The target is CDP-diacylglycerol--glycerol-3-phosphate 3-phosphatidyltransferase from Pseudomonadota, or possibly one domain of it. The site is mostly helical, and the binder is a 117-residue nanobody.

Target sequence: MGDPKSMSDDQFLAAFLDSSMPPAGFDHLGHMRAAWLLLQRRPFEDAVAETCNAIARLATRLGVPEKYNRTLSEALVRLMAHGGASNRALSWPDFLAANADLVGDARRVLVRHYSDETLYSEAARECFTAPDRQPLPL

Starting nanobody: QLQLVESGGGLVQAGGSMRLSCAASGSISNKLMGWHRQAPGKQRELVAAIVGDITLYDDSVKGRFTISRDNTKNTVYLQMNSLKVEDTAVYYCARPGPGFIGLNDYWGQGTQVTVSS

This is the structural model for those sequences.
Amino acid sequence: MGDPKSMSDDQFLAAFLDSSMPPAGFDHLGHMRAAWLLLQRRPFEDAVAETCNAIARLATRLGVPEKYNRTLSEALVRLMAHGGASNRALSWPDFLAANADLVGDARRVLVRHYSDETLYSEAARECFTAPDRQPLPL
Amino acid sequence: QLQLVESGGGLVQAGGSMRLSCAASGSISNKLMGWHRQAPGKQRELVAAIVGDITLYDDSVKGRFTISRDNTKNTVYLQMNSLKVEDTAVYYCARPGPGFIGLNDYWGQGTQVTVSS
Repeated sequence: MGDPKSMSDDQFLAAFLDSSMPPAGFDHLGHMRAAWLLLQRRPFEDAVAETCNAIARLATRLGVPEKYNRTLSEALVRLMAHGGASNRALSWPDFLAANADLVGDARRVLVRHYSDETLYSEAARECFTAPDRQPLPL
Repeated sequence: QLQLVESGGGLVQAGGSMRLSCAASGSISNKLMGWHRQAPGKQRELVAAIVGDITLYDDSVKGRFTISRDNTKNTVYLQMNSLKVEDTAVYYCARPGPGFIGLNDYWGQGTQVTVSS
């Protein structure tokens, strides 16, 4: 039985994009790995859109489509890109080490940029919304 | 629901050592787990995180603190060496939720660590 961490990058990304991996097998680090692979392989704006669209499909598959938040997902992808996810010279372990706060405390990173009122508004859930606090770096 | 309970805190002299434990009510195998701390008057900050064989540390503790885990006991540890007064804080064990969907994180109640000069 394949553990998501034991999948090749191609197998992992395919399972993410087609929603075939069991939802219990995807966690925060799994979402980061998928975003990282897309940022490595696609133009920036395509990577953002593909990642966010796949997360939306996952939320629907989990039976919680209302939990999908475009602004939250997109902000995290943009923060990952700023942290070096698009840099093909930076290995996955080195990327994680350079971005420990995104790995271990992503909510705290997001609150630097967004109030809860803005981030969890209906508008922000449906469409990417500019931060009401510090600008996103990308 | 996953519950996390920290233990091992207390009073320790500067230069000393202390080991914190975080007992989880369910499996933590292959899960991202972390230790955070909140010093008086400061925001809570990440101290260390572990996922599989990967360990990550805040620069302020690198080389002094070690995060580890025992999957058979569902327990995460924080070994703290060469303690400084600045390490005084409430220490929290956490399992972050999948932030991209917005699922909630799991947090312990915290354990106080006080480092005296």

Residues are numbered sequentially along each chain, without an antibody scheme. At the start, the binder's CDR3 loop sets Phe100 among target His28, His31, Met32, Ile55, Ser73 and Leu76, while CDR2 covers a nonpolar patch around target Leu96 and Val103.

All structures and outcomes here are computed, with no binding measurements behind them. Each design is made from the best one so far, the incumbent, and compared with it.

Q: Binder Gly52, in CDR2, only grazes target Lys5. Claim: Gly52Asn is predicted to bind better than the starting design. Agree or disagree?

A: Disagree; it's about equal, and Gly52 stays. The asparagine rests against Lys5, but contact with a flexible lysine may be worth little.

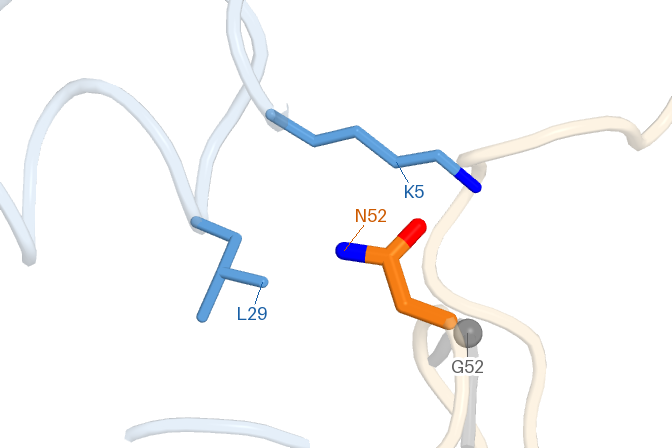
Gly52Asn is shown with the old residue in gray, the new one in orange, and target Lys5 and Leu29 in blue. Throughout, dashed lines are the polar contacts of just the one model drawn; the description keeps to bonds found in a majority of the models.

Q: In CDR3, the backbone of binder Gly99 hydrogen-bonds to target His28. Rank Gly99Leu against the incumbent: which is predicted to bind more strongly?

A: The variant appears stronger and becomes the incumbent. Leucine trades that bond for contact with target Leu72, Leu76, Ala106, Arg107 and Leu110. The gain may come from adding nonpolar surface, from restraining a flexible glycine backbone, or both.

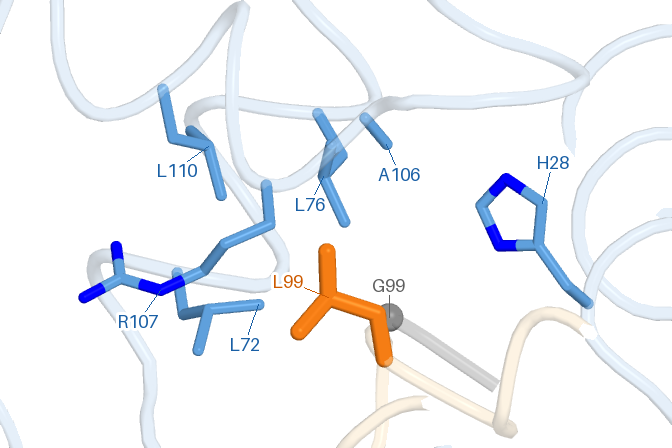
Gly99Leu is shown with target His28, Leu72, Leu76, Ala106, Arg107 and Leu110.

Q: Binder Leu32 in CDR1 touches target Val103, and binder Pro96 in CDR3 touches target His28. Would Leu32Tyr with Pro96Tyr hurt the binder's grip?

A: Yes, predicted binding is far weaker, and both are dropped. The complex cannot be modelled reliably, so there are no contacts to interpret. Two large rings may crowd the interface, but neither can be blamed individually.

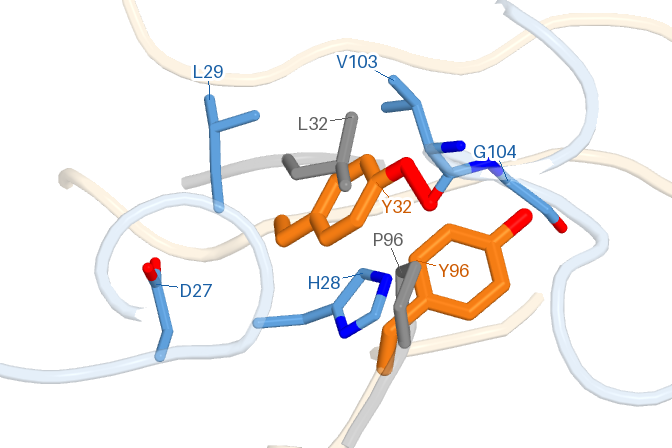
Leu32Tyr and Pro96Tyr are shown with target Asp27, His28, Leu29, Val103 and Gly104.

Q: Binder Ile28 in CDR1 has no consistent target contact, and Pro98 in CDR3 just brushes target His28 and His31. Does Ile28Val with Pro98Asn raise predicted binding?

A: It does, and both are carried forward. Asn98 hydrogen-bonds to target His31 and the backbone of Phe26, and lies against Asp27 and His28. Binder Phe100 loses its backbone bond to target Ser73, and binder Ile101 leaves target Ala59. Since Val28 also stays clear of the target, the new amide is the likelier cause, though this design does not separate the two.

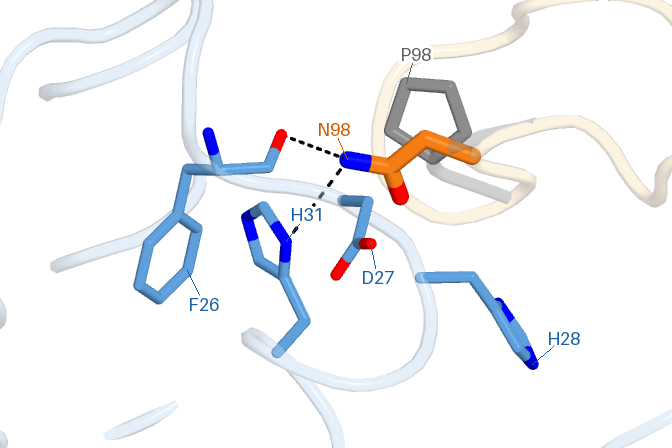
Pro98Asn is shown with target Phe26, Asp27, His28 and His31.

Q: Binder Asn98 now links target Phe26 and His31. Claim: the smaller Asn98Ser variant is a better binder than the incumbent. Agree or disagree?

A: Disagree; it is predicted to bind far worse. Serine keeps the His31 bond and the contacts with target Asp27 and His28, but seems too short to reach the Phe26 backbone too. Binder Phe100 regains its bond to target Ser73 without making up the difference, so Asn98 stays.

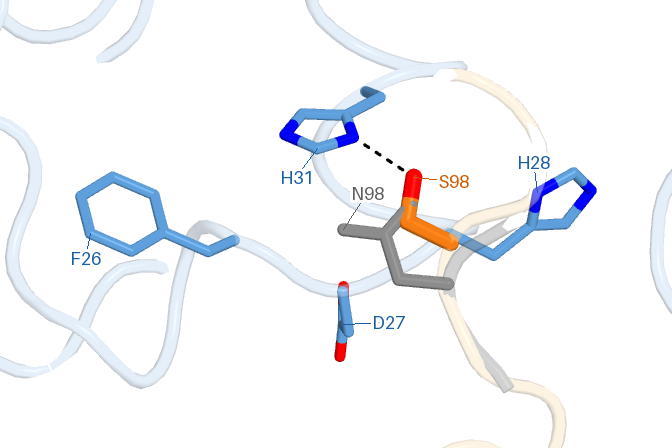
Asn98Ser is shown with target Phe26, Asp27, His28 and His31.

Q: Binder Leu56, in CDR2, lies on target Leu96, Ala97, Ala100 and Val103. Which should bind more strongly, Leu56Ile or the incumbent?

A: The incumbent is predicted to, and it stays. Isoleucine keeps the other contacts but misses Ala97. It is similarly hydrophobic, so branching nearer the backbone probably fits this helical surface less well.

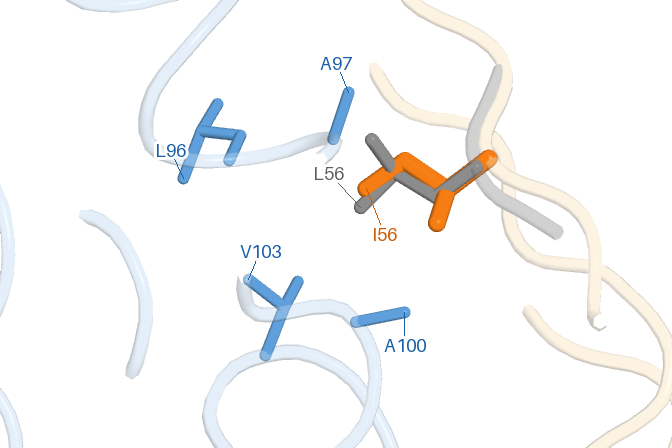
Leu56Ile is shown with target Leu96, Ala97, Ala100 and Val103.

Q: Asn98Tyr puts an aromatic ring where the binder's amide bonds to target Phe26 and His31. Would it hurt the grip?

A: Yes, modelled binding weakens greatly, and the design is set aside. Tyrosine bonds to the Phe26 backbone and touches target Phe26 and Asp27, but loses the His31 bond and the His28 contact. Taken with serine, this suggests that neither hydrogen bond is enough alone.

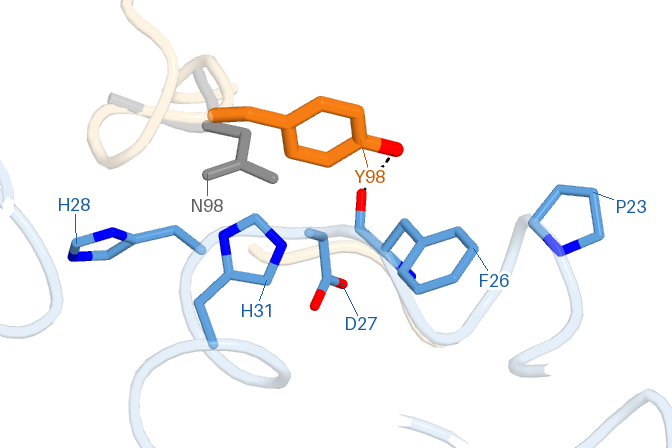
Asn98Tyr is shown with target Pro23, Phe26, Asp27, His28 and His31.

Q: Leucine is roughly the shape of binder Asn98, which sits against target Asp27 and His28 between its hydrogen-bond partners. Does Asn98Leu raise predicted binding?

A: It doesn't; it lowers it sharply, so Asn98 remains. Leucine touches target Phe26, Asp27 and His31, but its side chain cannot hydrogen-bond. Filling this polar spot is apparently not sufficient.

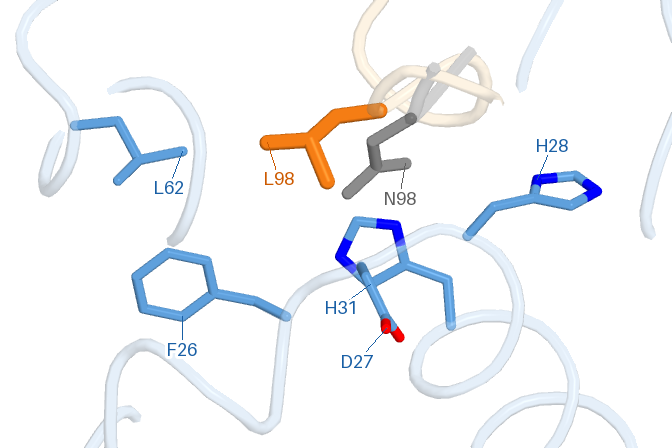
Asn98Leu is shown with target Phe26, Asp27, His28, His31 and Leu62.

Q: Binder Leu103, in CDR3, has no lasting target contact in the incumbent. Claim: Leu103His is a better binder. Agree or disagree?

A: Agree, it is predicted to bind better, and it becomes the incumbent. His103 makes a backbone hydrogen bond to target Arg107. Leucine made that bond in the starting design, so histidine may help indirectly, by settling the loop or by suiting an exposed position.

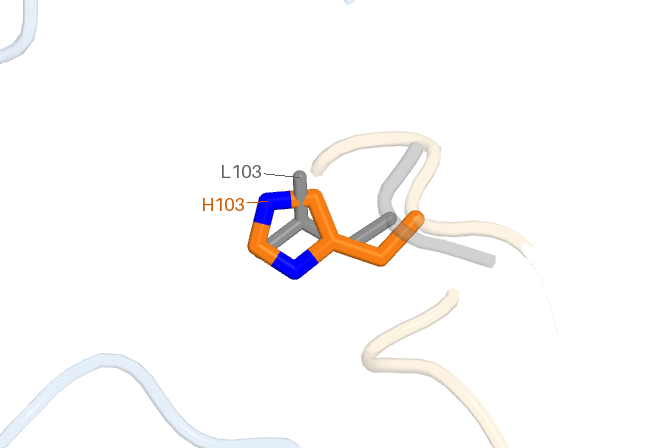
Leu103His is shown with no target residue near enough to draw.

Q: Binder Leu32 rests on target Val103. Rank Leu32Ile against the incumbent: which is expected to bind more strongly?

A: Neither; they look equivalent, and Leu32 is kept. Isoleucine touches target His28 as well as Val103, and binder Asn30 gains a hydrogen bond to target Lys5. The extra contacts bring no evident benefit.

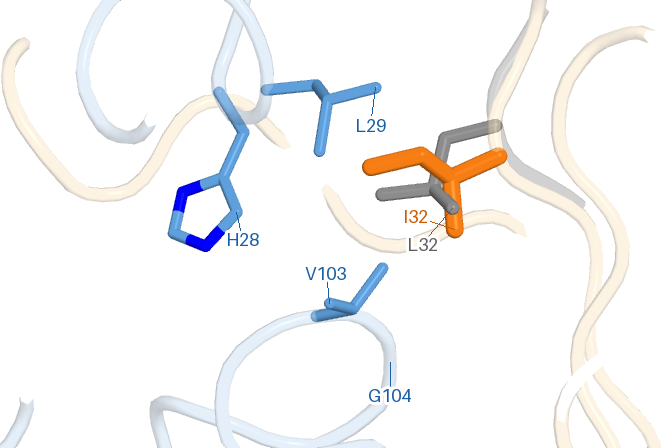
Leu32Ile is shown with target His28, Leu29, Val103 and Gly104.

Q: Binder Leu99 currently touches target Leu72, Ala106 and Arg107. Would Leu99Trp hurt the grip?

A: Yes, it is predicted to weaken binding, and the incumbent stands. Tryptophan meets target Ala106, Arg107 and Leu110 and makes a backbone bond to His28, but leaves Leu72. The salt bridge from binder Asp105 to target Arg107 also disappears. The ring may be too bulky to sit comfortably here.

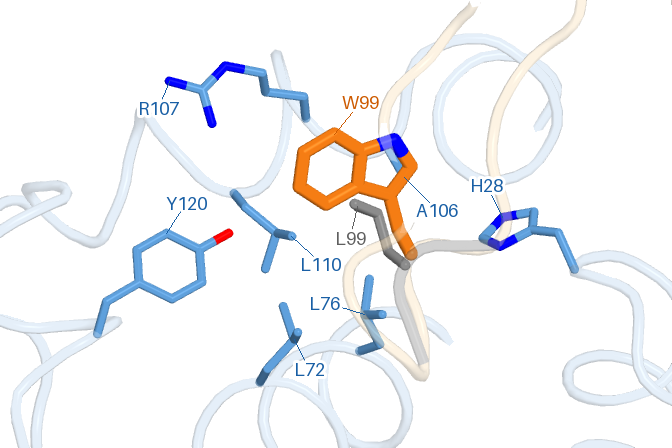
Leu99Trp is shown with target His28, Leu72, Leu76, Ala106, Arg107, Leu110 and Tyr120.

Q: The binder's Asp105, in CDR3, pairs its negative charge with target Arg107. Does Asp105Tyr raise predicted binding?

A: It doesn't; it lowers it, and aspartate stays. Tyrosine bonds to the backbone of target Ala106, while binder Asn30 and Gln43 gain bonds to target Lys5 and Arg108, respectively. These seem not to repay the loss of a negative charge beside the arginine.

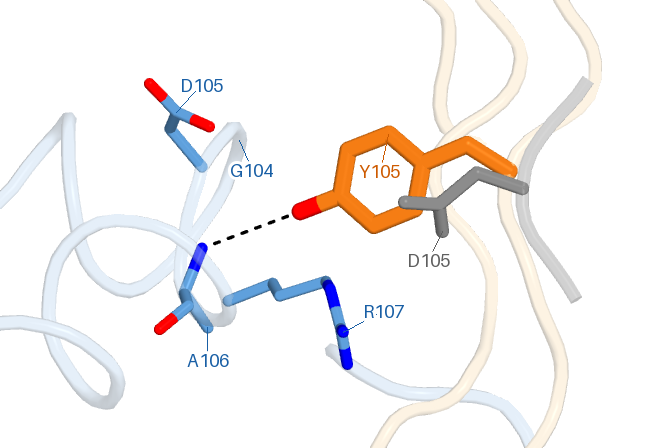
Binder Asp105Tyr is shown with target Gly104, Asp105, Ala106 and Arg107.

Q: Leu99Asn puts a polar amide where the binder meets target Leu72, Ala106 and Arg107. Claim: this variant binds better than the incumbent. Agree or disagree?

A: Disagree; computed binding is far worse, and it is discarded. The binder shifts, and Asn99 now touches target Phe26 and bonds to it backbone to backbone. Binder Asn98 loses its own Phe26 bond, and binder Pro96 leaves target Gly104. The amide probably suits leucine's largely nonpolar surroundings poorly.

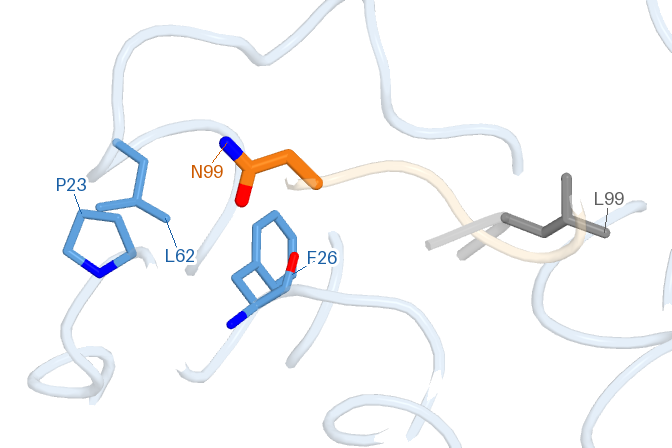
Leu99Asn is shown with target Pro23, Phe26 and Leu62, with the old binder overlaid on the new pose.

Q: Binder Val51, in CDR2, leans on target Leu29. Which is predicted to bind more strongly, Val51Ala or the incumbent?

A: Neither; they come out about level, and Val51 stays. Alanine scarcely reaches Leu29, while binder Asn30 bonds to target Lys5 and binder His36 to the backbone of target Gly104. Either the Leu29 contact matters little or these gains offset it.

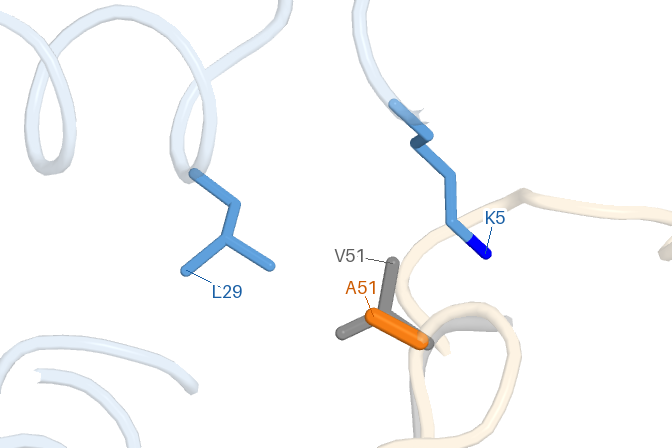
Val51Ala is shown with target Lys5 and Leu29.

Q: In this incumbent, binder Asn98 bonds to target His31 and the backbones of Phe26 and Asp27. Would Asn98Val hurt the grip?

A: Yes, predicted binding drops steeply, and asparagine is retained. Valine touches only target Asp27, and binder Phe100 loses contact with target Met32. As with leucine, the missing hydrogen bonds are the likely cause.

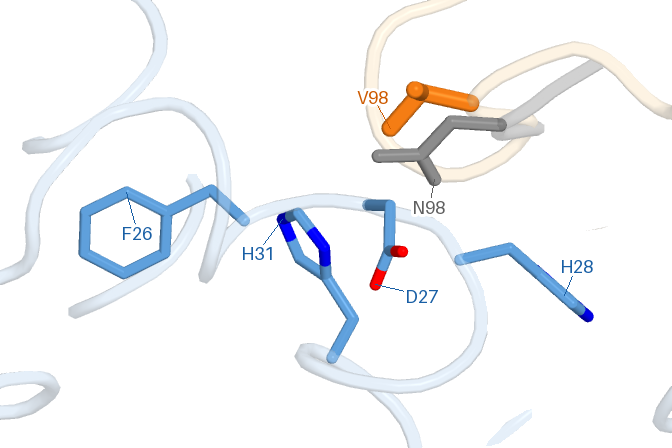
Asn98Val is shown with target Phe26, Asp27, His28 and His31.

Q: Leu99Ala leaves a methyl group where the binder's leucine touches target Leu72, Ala106 and Arg107. Does it raise predicted binding?

A: It does, giving a new incumbent. Ala99 gives up those contacts and makes the backbone bond to target His28, while binder His36 bonds to the backbone of target Gly104. The gain comes even though binder Asp105 loses its salt bridge. Tryptophan made both hydrogen bonds too, so they cannot explain the result alone. Alanine may restrain the loop more than glycine does, without the bulk or polarity of the alternatives.

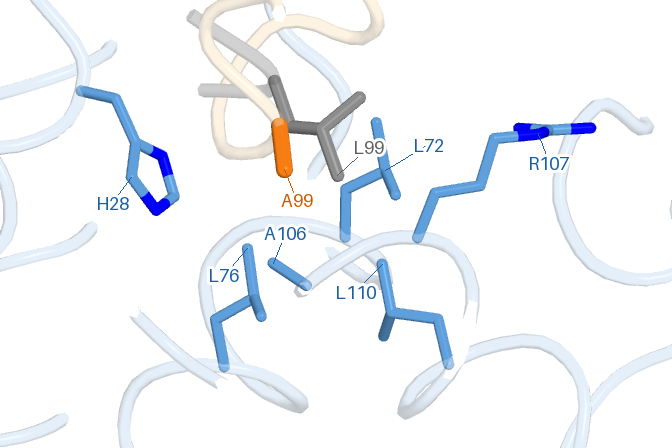
Leu99Ala is shown with target His28, Leu72, Leu76, Ala106, Arg107 and Leu110.

Q: Binder Leu56 still covers target Leu96, Ala97, Ala100 and Val103. Claim: Leu56Met is a better binder than the incumbent. Agree or disagree?

A: Disagree; it is predicted to bind worse, and Leu56 stays. Methionine touches the same residues, but binder Leu32 leaves target His28 and binder His36 loses its bond to target Gly104. The flexible, unbranched chain may seat the nanobody less precisely.

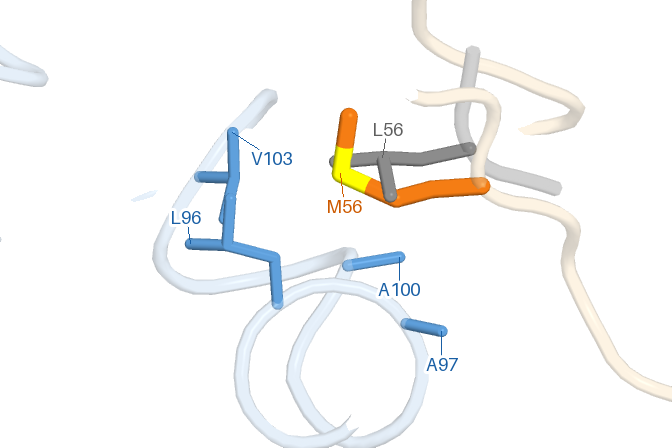
Leu56Met is shown with target Leu96, Ala97, Ala100 and Val103.

The best design overall carries Ile28Val, Pro98Asn, Gly99Ala and Leu103His. It is predicted to bind far better than the start, and its interface is modelled with confidence.

Final nanobody: QLQLVESGGGLVQAGGSMRLSCAASGSVSNKLMGWHRQAPGKQRELVAAIVGDITLYDDSVKGRFTISRDNTKNTVYLQMNSLKVEDTAVYYCARPGNAFIGHNDYWGQGTQVTVSS

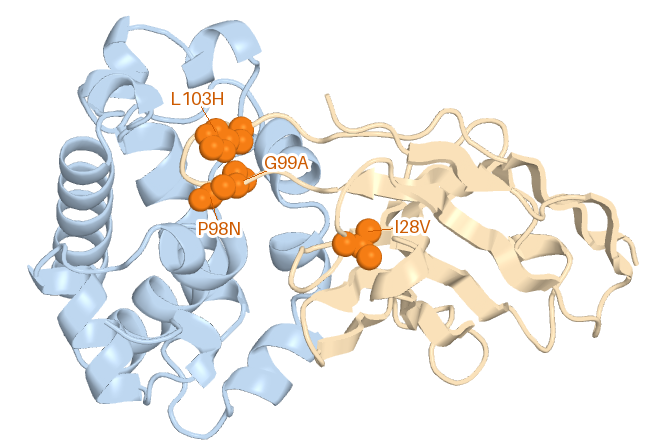
The final complex is shown with the target in pale blue, the binder in pale orange, and side chains that differ from the start as orange spheres.

Against this target, the predictions favor a CDR3 with asparagine at binder position 98, where it bonds to both target His31 and the Phe26 backbone. Replacements that keep one bond or neither fare much worse. At position 99 they favor small, nonpolar alanine, with leucine next, ahead of glycine, tryptophan and asparagine. Binder Phe100 nestles among target His28, His31, Met32, Ile55 and Leu76 and looks like an aromatic anchor, though no substitution tests it. Histidine is preferred to leucine at binder position 103, although it has no steady contact in the final model, and aspartate is preferred to tyrosine at 105.

Outside CDR3, the predictions favor leucine at binder position 56 over isoleucine or methionine, so shape seems to count on the nonpolar patch. The nanobody's framework residues His36, Gln43 and Leu46 add contacts whose value is untested, while positions 32, 51 and 52 tolerate the modest substitutions tried. The predictions argue against paired tyrosines at binder positions 32 and 96, a large ring or an amide at 99, and giving up the amide at 98.